# Side-chain replacements in a minibinder against cystatin-A

Target, cystatin-A from Xenopus laevis: MSEWSETEPATPDIQDMIDELKPELERLSGTSFDHLHAVSYRMKHGSDAHTYLIKAHAPPNEFIHISLSLHGSHREVAPPQTGKTEDDPLEPY

Starting minibinder: GPEELVDEAIEELRRQPSYREFVRSYEEEGPDNPKIRIQYWLLVRFLRRHRPDLSDEEIERIAEREIRRLLEELRREQQ

Predicted complex (target, then binder):
Amino acid sequence: MSEWSETEPATPDIQDMIDELKPELERLSGTSFDHLHAVSYRMKHGSDAHTYLIKAHAPPNEFIHISLSLHGSHREVAPPQTGKTEDDPLEPY
Amino acid sequence: GPEELVDEAIEELRRQPSYREFVRSYEEEGPDNPKIRIQYWLLVRFLRRHRPDLSDEEIERIAEREIRRLLEELRREQQ
Repeated sequence: MSEWSETEPATPDIQDMIDELKPELERLSGTSFDHLHAVSYRMKHGSDAHTYLIKAHAPPNEFIHISLSLHGSHREVAPPQTGKTEDDPLEPY
Repeated sequence: GPEELVDEAIEELRRQPSYREFVRSYEEEGPDNPKIRIQYWLLVRFLRRHRPDLSDEEIERIAEREIRRLLEELRREQQ
């Protein structure tokens, strides 16, 4: 898969990923989140890395977009895009 | 012993909804599927919690071994 997938509903493994990332996402954004709920995602499969764009709901009314790349046991996460709405599309950044 | 703590981490992993998603993805897309990388990363995180005494290199070696064991188990169950 050399292109970004369509947006798909989040699955439990996506939820587990963002739960593990939550402290770093808070550090990168300067924001404290009580809860992050995975809503949807897109992925791009490369030969060395798999990249995910994830929409998460931060109650009560905020959505954030997360960009995560996995390289074996390593991961790189970009500062999340905050202040999103439910309808904002997942776009690479 | 040390291996018993690894076994406990693996049993905890098997109980997670993320593991059920991994199994489902394997059944639908086979062993060359990107969810294997998610499961590996989650296993590394579980092992770090159960074995904070081990180095990153040791954790990664164990995680690679255990992922191969899980994949082999799934392969046999489909045959």

All structures and outcomes here are computed predictions of the interface, not measurements.

## The binder's third and fourth helices

Step 1 tries Y40W+R45L, and the modelled interface deteriorates. In the binder's third helix, Tyr40 rests against target Gly72 and Ser73, while Arg45 forms a salt bridge with target Glu20. Leucine cannot make that bridge and tryptophan may crowd the loop, but the variant's placement is too uncertain to tell.

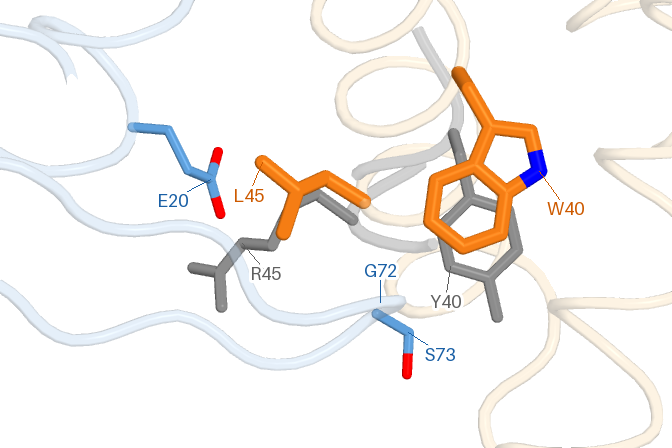
Y40W+R45L beside target Glu20, Gly72 and Ser73, with old side chains gray, new ones orange and target residues blue. These views use one predicted model apiece and draw its polar contacts as dashes; some don't hold up in repeat predictions, and the text doesn't count them.

With V44A+E60Y in step 2, the modelled interaction gets weaker. Binder Val44 only grazes target Ser73, whereas Glu60, in the fourth helix, hydrogen-bonds to it. Losing that partner could matter, though no reliable arrangement emerges. The starting design remains the parent sequence.

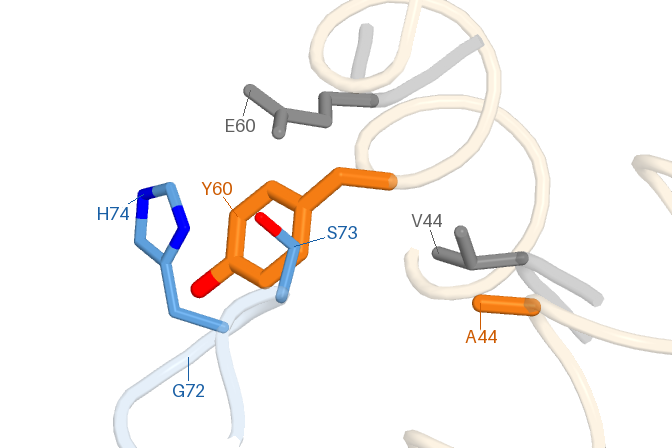
V44A+E60Y, overlaid on the parent's pose, near target Gly72, Ser73 and His74.

Step 3 introduces R20E+W41F, and the modelled interface improves. Binder position 20, in the second helix, has no consistent target contact before or after. Binder Phe41 covers the same largely hydrophobic patch as tryptophan: target Met17, Glu20, Leu21, Leu70 and Arg75. A smaller ring evidently suffices, but the unchanged contacts do not explain the gain. Both replacements enter the parent sequence.

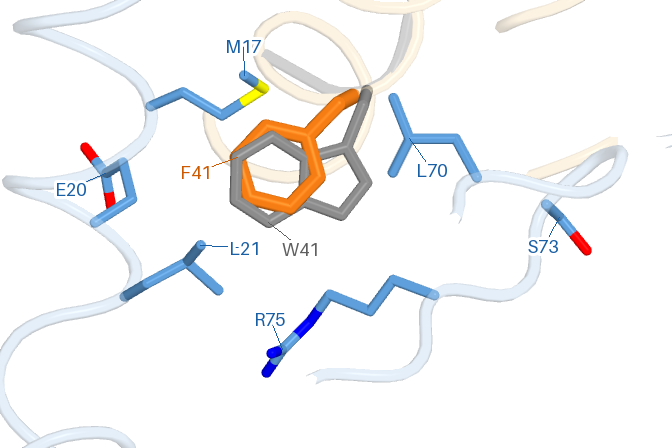
W41F among target Met17, Glu20, Leu21, Leu70, Ser73 and Arg75.

R37K alone, in step 4, makes the modelled interaction much weaker. Binder Arg37, in the third helix, lies against target His50. Lysine keeps the charge but lacks the flat guanidinium group, which may matter in this parent. The complex is no longer predicted with confidence.

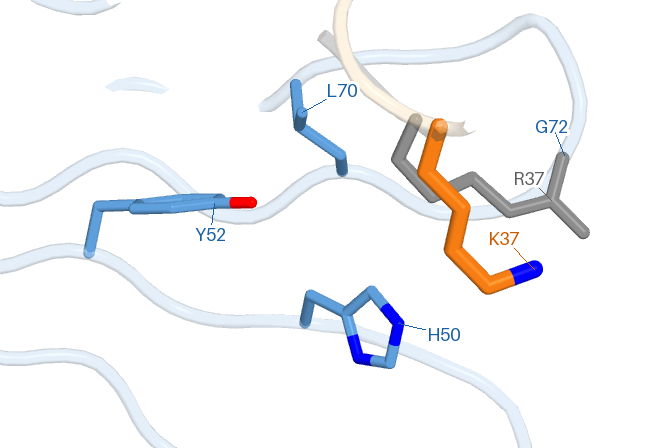
R37K near target His50, Tyr52, Leu70 and Gly72.

Step 5 pairs K35Y+F41L, and the modelled interface deteriorates sharply. Binder Lys35 has a salt bridge to target Asp13 and a hydrogen bond to target Thr11. The replacements remove both its charge and the aromatic ring at binder position 41. With no dependable pose, either could be responsible.

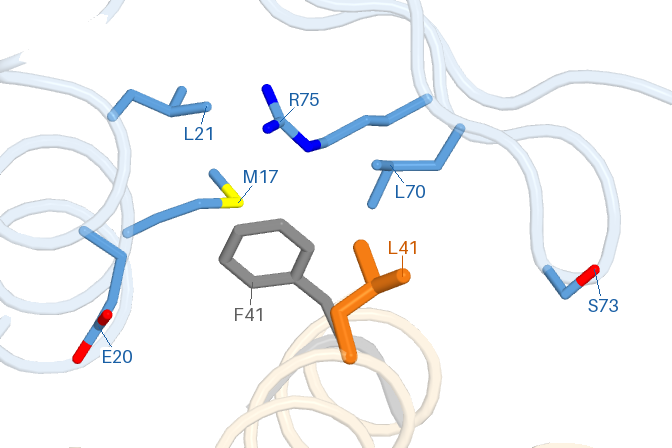
F41L, overlaid on the parent's pose, with target Met17, Glu20, Leu21, Leu70, Ser73 and Arg75.

## Around the target's Asp13 and Asp16

In step 6, S18A+E21R leaves the modelled interaction far weaker. In the binder's second helix, Ser18 hydrogen-bonds to target Asp16, and Glu21 lies along target Thr11, Pro12 and Asp13. Arginine might seem a better neighbor for aspartate, while alanine gives up the hydroxyl. Together they yield no trustworthy placement.

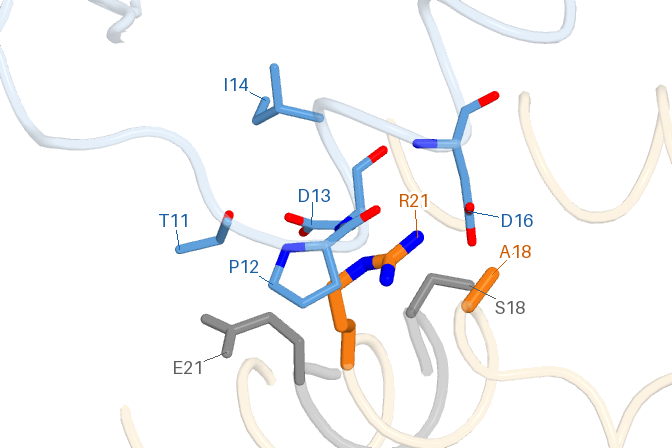
S18A+E21R, overlaid on the parent's pose, beside target Thr11 through Ile14 and Asp16.

Step 7 tests E21Q by itself, and the modelled interface deteriorates greatly. Glutamine keeps roughly the shape of binder Glu21 and should relieve its repulsion with target Asp13, yet the pose becomes uncertain. The contacts do not explain this.

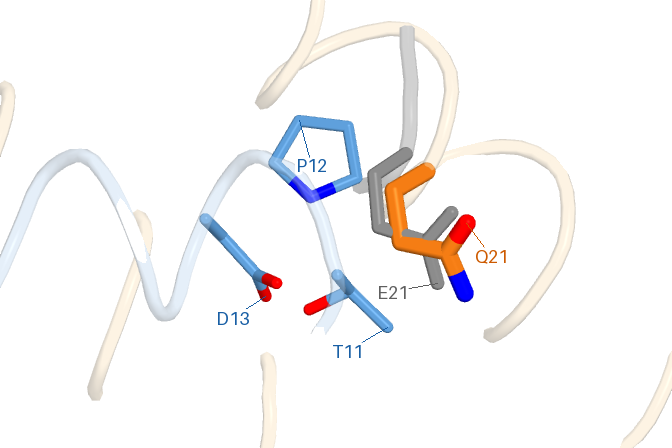
E21Q next to target Thr11, Pro12 and Asp13.

The modelled interaction also gets much weaker with I38M+R68A in step 8. Binder Ile38, in the third helix, nestles against target Asp13, Met17 and Tyr52, while binder Arg68 makes no lasting contact. Flexible methionine may fill that site less well than branched isoleucine, but it is not tested alone and the pose is unresolved.

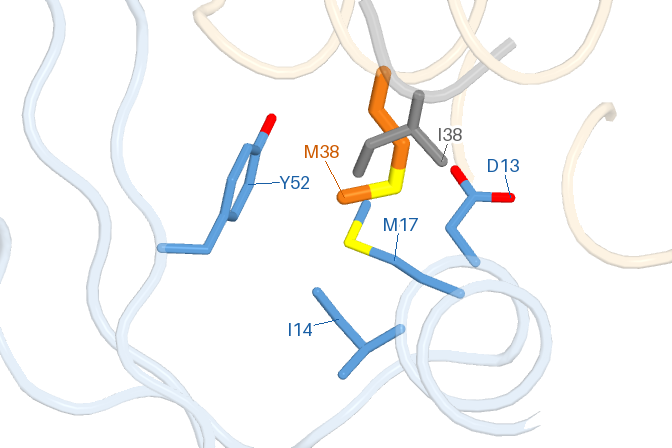
I38M with target Asp13, Ile14, Met17 and Tyr52.

Step 9 combines Q16I+R37I+L42K, and the modelled interface deteriorates severely. Binder Gln16, in a loop, skims target Asp16. In the third helix, binder Arg37 meets target His50 and Leu42 meets target Asp16. Lysine could complement that aspartate, but it sacrifices a hydrophobic side chain beside binder Phe41. No convincing complex results.

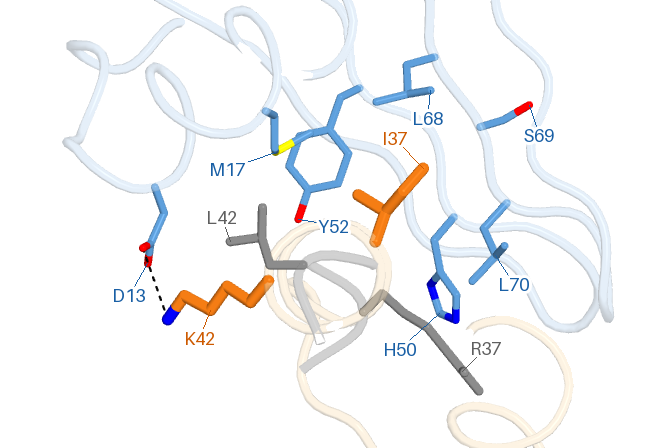
R37I+L42K near target Asp13, Met17, His50, Tyr52 and Leu68 through Leu70.

## From the target's first helix to its strands

P34K+L42Q+R45E, in step 10, makes the modelled interaction far weaker. Binder Pro34, early in the third helix, touches target Met43, and binder Leu42 loses its hydrophobic character. Reversing binder Arg45's charge would turn its bridge to target Glu20 into repulsion, a plausible contributor that the uncertain pose cannot confirm.

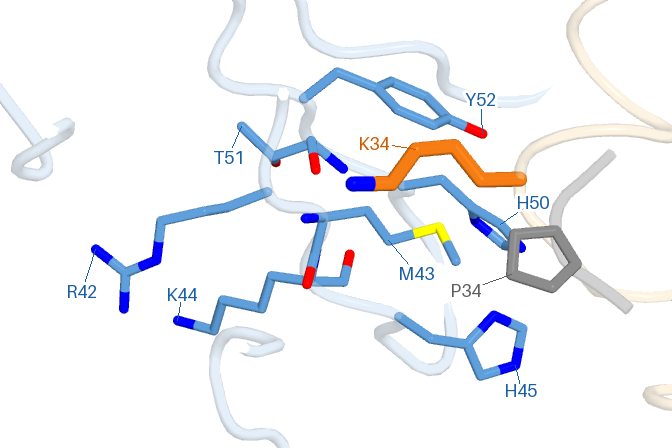
P34K, overlaid on the parent's pose, near target Arg42 through His45 and His50 through Tyr52.

Step 11 brings Q16K+R37K, and the modelled interaction gets much stronger. Binder Lys16 sits more fully against target Asp16 than glutamine does, and binder Lys37 keeps the contact with target His50. Binder Phe46 now reaches target Glu20, while binder Lys35 loses its hydrogen bond to target Thr11. Since R37K alone is unfavorable in the same parent, Lys16 makes the difference here, probably by complementing the acidic helix. Both are carried forward.

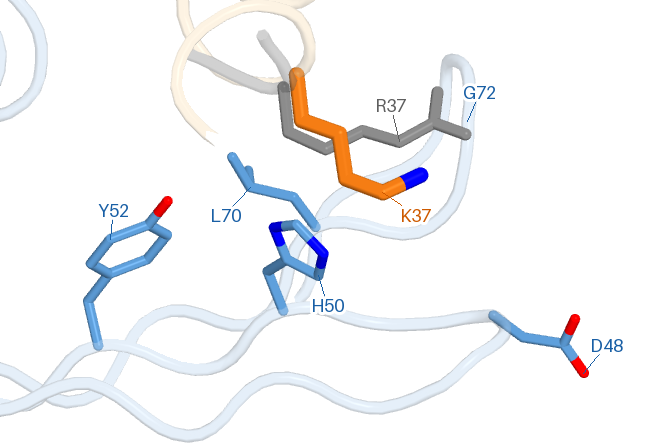
R37K with target Asp48, His50, Tyr52, Leu70 and Gly72.

With E21Q+K35P+L42V in step 12, the modelled interface deteriorates markedly and the pose becomes unreliable. E21Q is already unfavorable in step 7. Proline removes binder Lys35's bridge to target Asp13 and may strain the helix, while valine shortens binder Leu42's reach toward target Asp16 and Glu20.

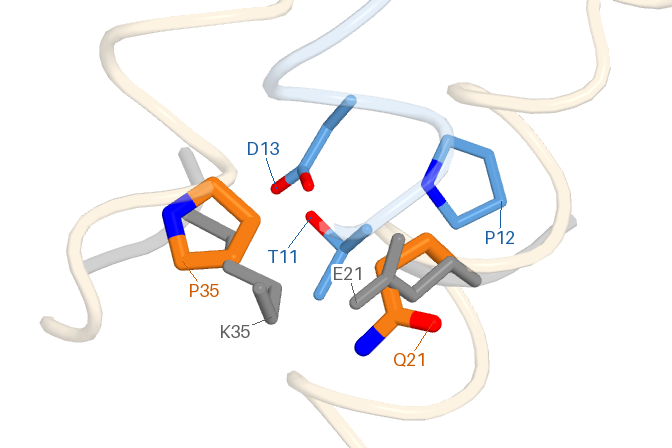
E21Q+K35P beside target Thr11, Pro12 and Asp13.

Step 13 tries K35A+F46I+R48E, all in the third helix, and the modelled interface improves. Binder Ala35 gives up the bridge to target Asp13, and Ile46 only brushes target Glu20. However, binder Glu48 forms a salt bridge with target Arg75, where arginine had no stable contact, and binder Lys16 gains one with target Glu20. These pairings may outweigh the losses, though no replacement is isolated. All three join the parent sequence.

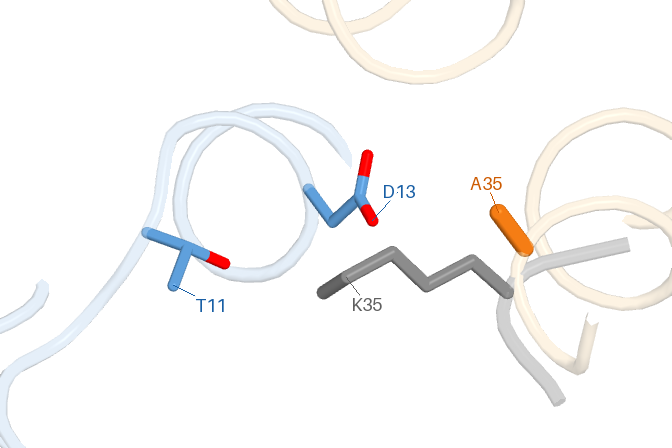
K35A near target Thr11 and Asp13.

## The target's His50 and Gly72–Ser73 loop

Y40L, in step 14, makes the modelled interaction stronger. Binder Leu40 rests on target Ser73 as tyrosine does. The hydrogen bond to that serine passes from binder Glu60 to Glu64, and binder Ile38 leaves target Tyr52. The smaller side chain may let the fourth helix settle differently against the loop. Leu40 is retained.

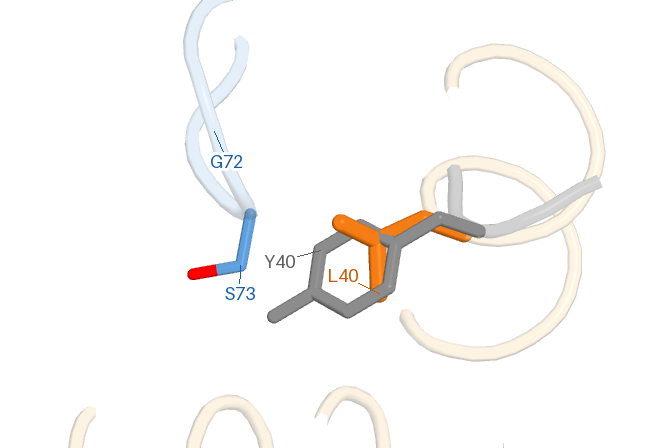
Y40L against target Gly72 and Ser73.

Step 15 tests K37E, and the modelled interface is essentially unchanged. Where binder Lys37 simply leans on target His50, glutamate hydrogen-bonds to it and to the backbone of target Gly72, and touches target Leu70. Binder Pro34 loses its contact with target His50. The cost of stripping water from a carboxylate may offset the new bonds. The parent sequence keeps lysine.

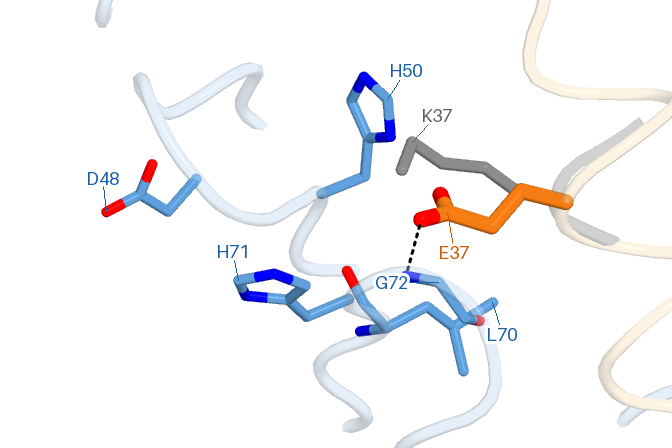
K37E among target Asp48, His50, Leu70, His71 and Gly72.

In step 16, K37Y+L42Y makes the modelled interaction much weaker. Binder Tyr37 extends beyond target His50 to Leu70 and Gly72. Binder Tyr42 hydrogen-bonds to the backbone of target Asp13 but loses leucine's contact with target Glu20. Binder Lys16 gains a salt bridge to target Asp16 while losing its packing against that residue and target Glu20. The bulky rings may disturb the fit despite the added contacts, and neither is kept.

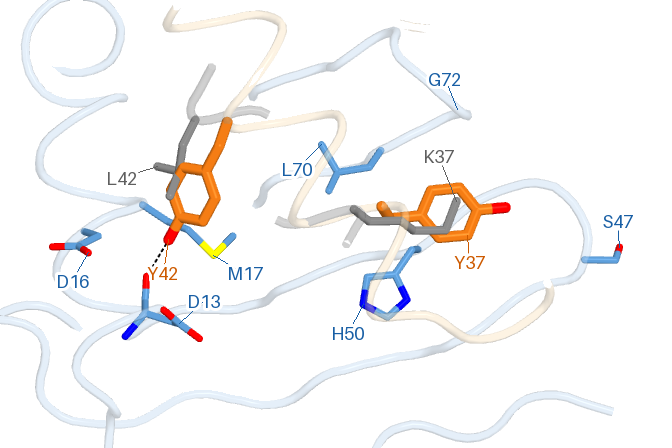
K37Y+L42Y with target Asp13, Asp16, Met17, Ser47, His50, Leu70 and Gly72.

## What the target favors

The best design comes from step 14 and carries Q16K+R20E+K35A+R37K+Y40L+W41F+F46I+R48E. Its interface is confidently predicted, and its modelled interaction is much stronger than the starting design's.

Final sequence: GPEELVDEAIEELRRKPSYEEFVRSYEEEGPDNPAIKIQLFLLVRILERHRPDLSDEEIERIAEREIRRLLEELRREQQ

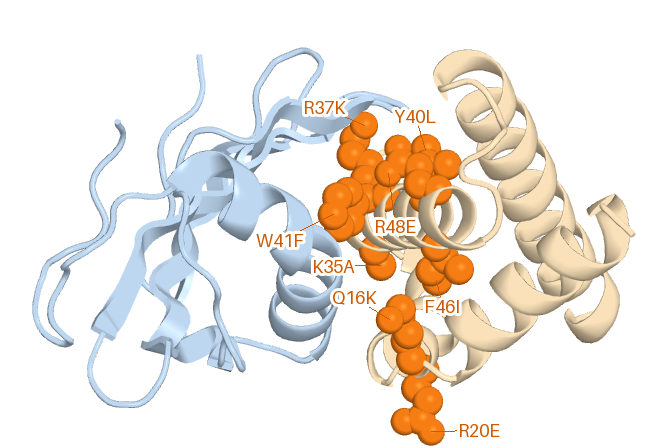
The whole final complex, with the target pale blue, the binder pale orange and side chains that differ from the start as orange spheres.

The predictions favor a compact hydrophobic center on the binder. Phe41 covers target Met17, Leu21, Leu68 and Leu70, flanked by binder Ile38 and Leu42, while leucine suits position 40 better than tyrosine.

Around that center, they favor complementary polar groups. Binder Lys16 and Arg49 pair with target Glu20, and binder Arg45 bonds to its backbone. Binder Glu48 pairs with target Arg75. Binder Ser18 hydrogen-bonds to target Asp16, and binder Glu60 and Glu64 to target His74 and Ser73, respectively. Binder position 37, beside target His50, accepts lysine or glutamate in the later parent, and position 35 can do without its salt bridge.

The predictions argue against neutralizing binder Glu21, despite its acidic neighbor, and against R37K without Lys16. Replacing binder Ser18, Ile38, Leu42, Arg45 or Glu60 also looks risky, though that evidence comes only from combined replacements. Extra contacts alone do not ensure a better modelled interface.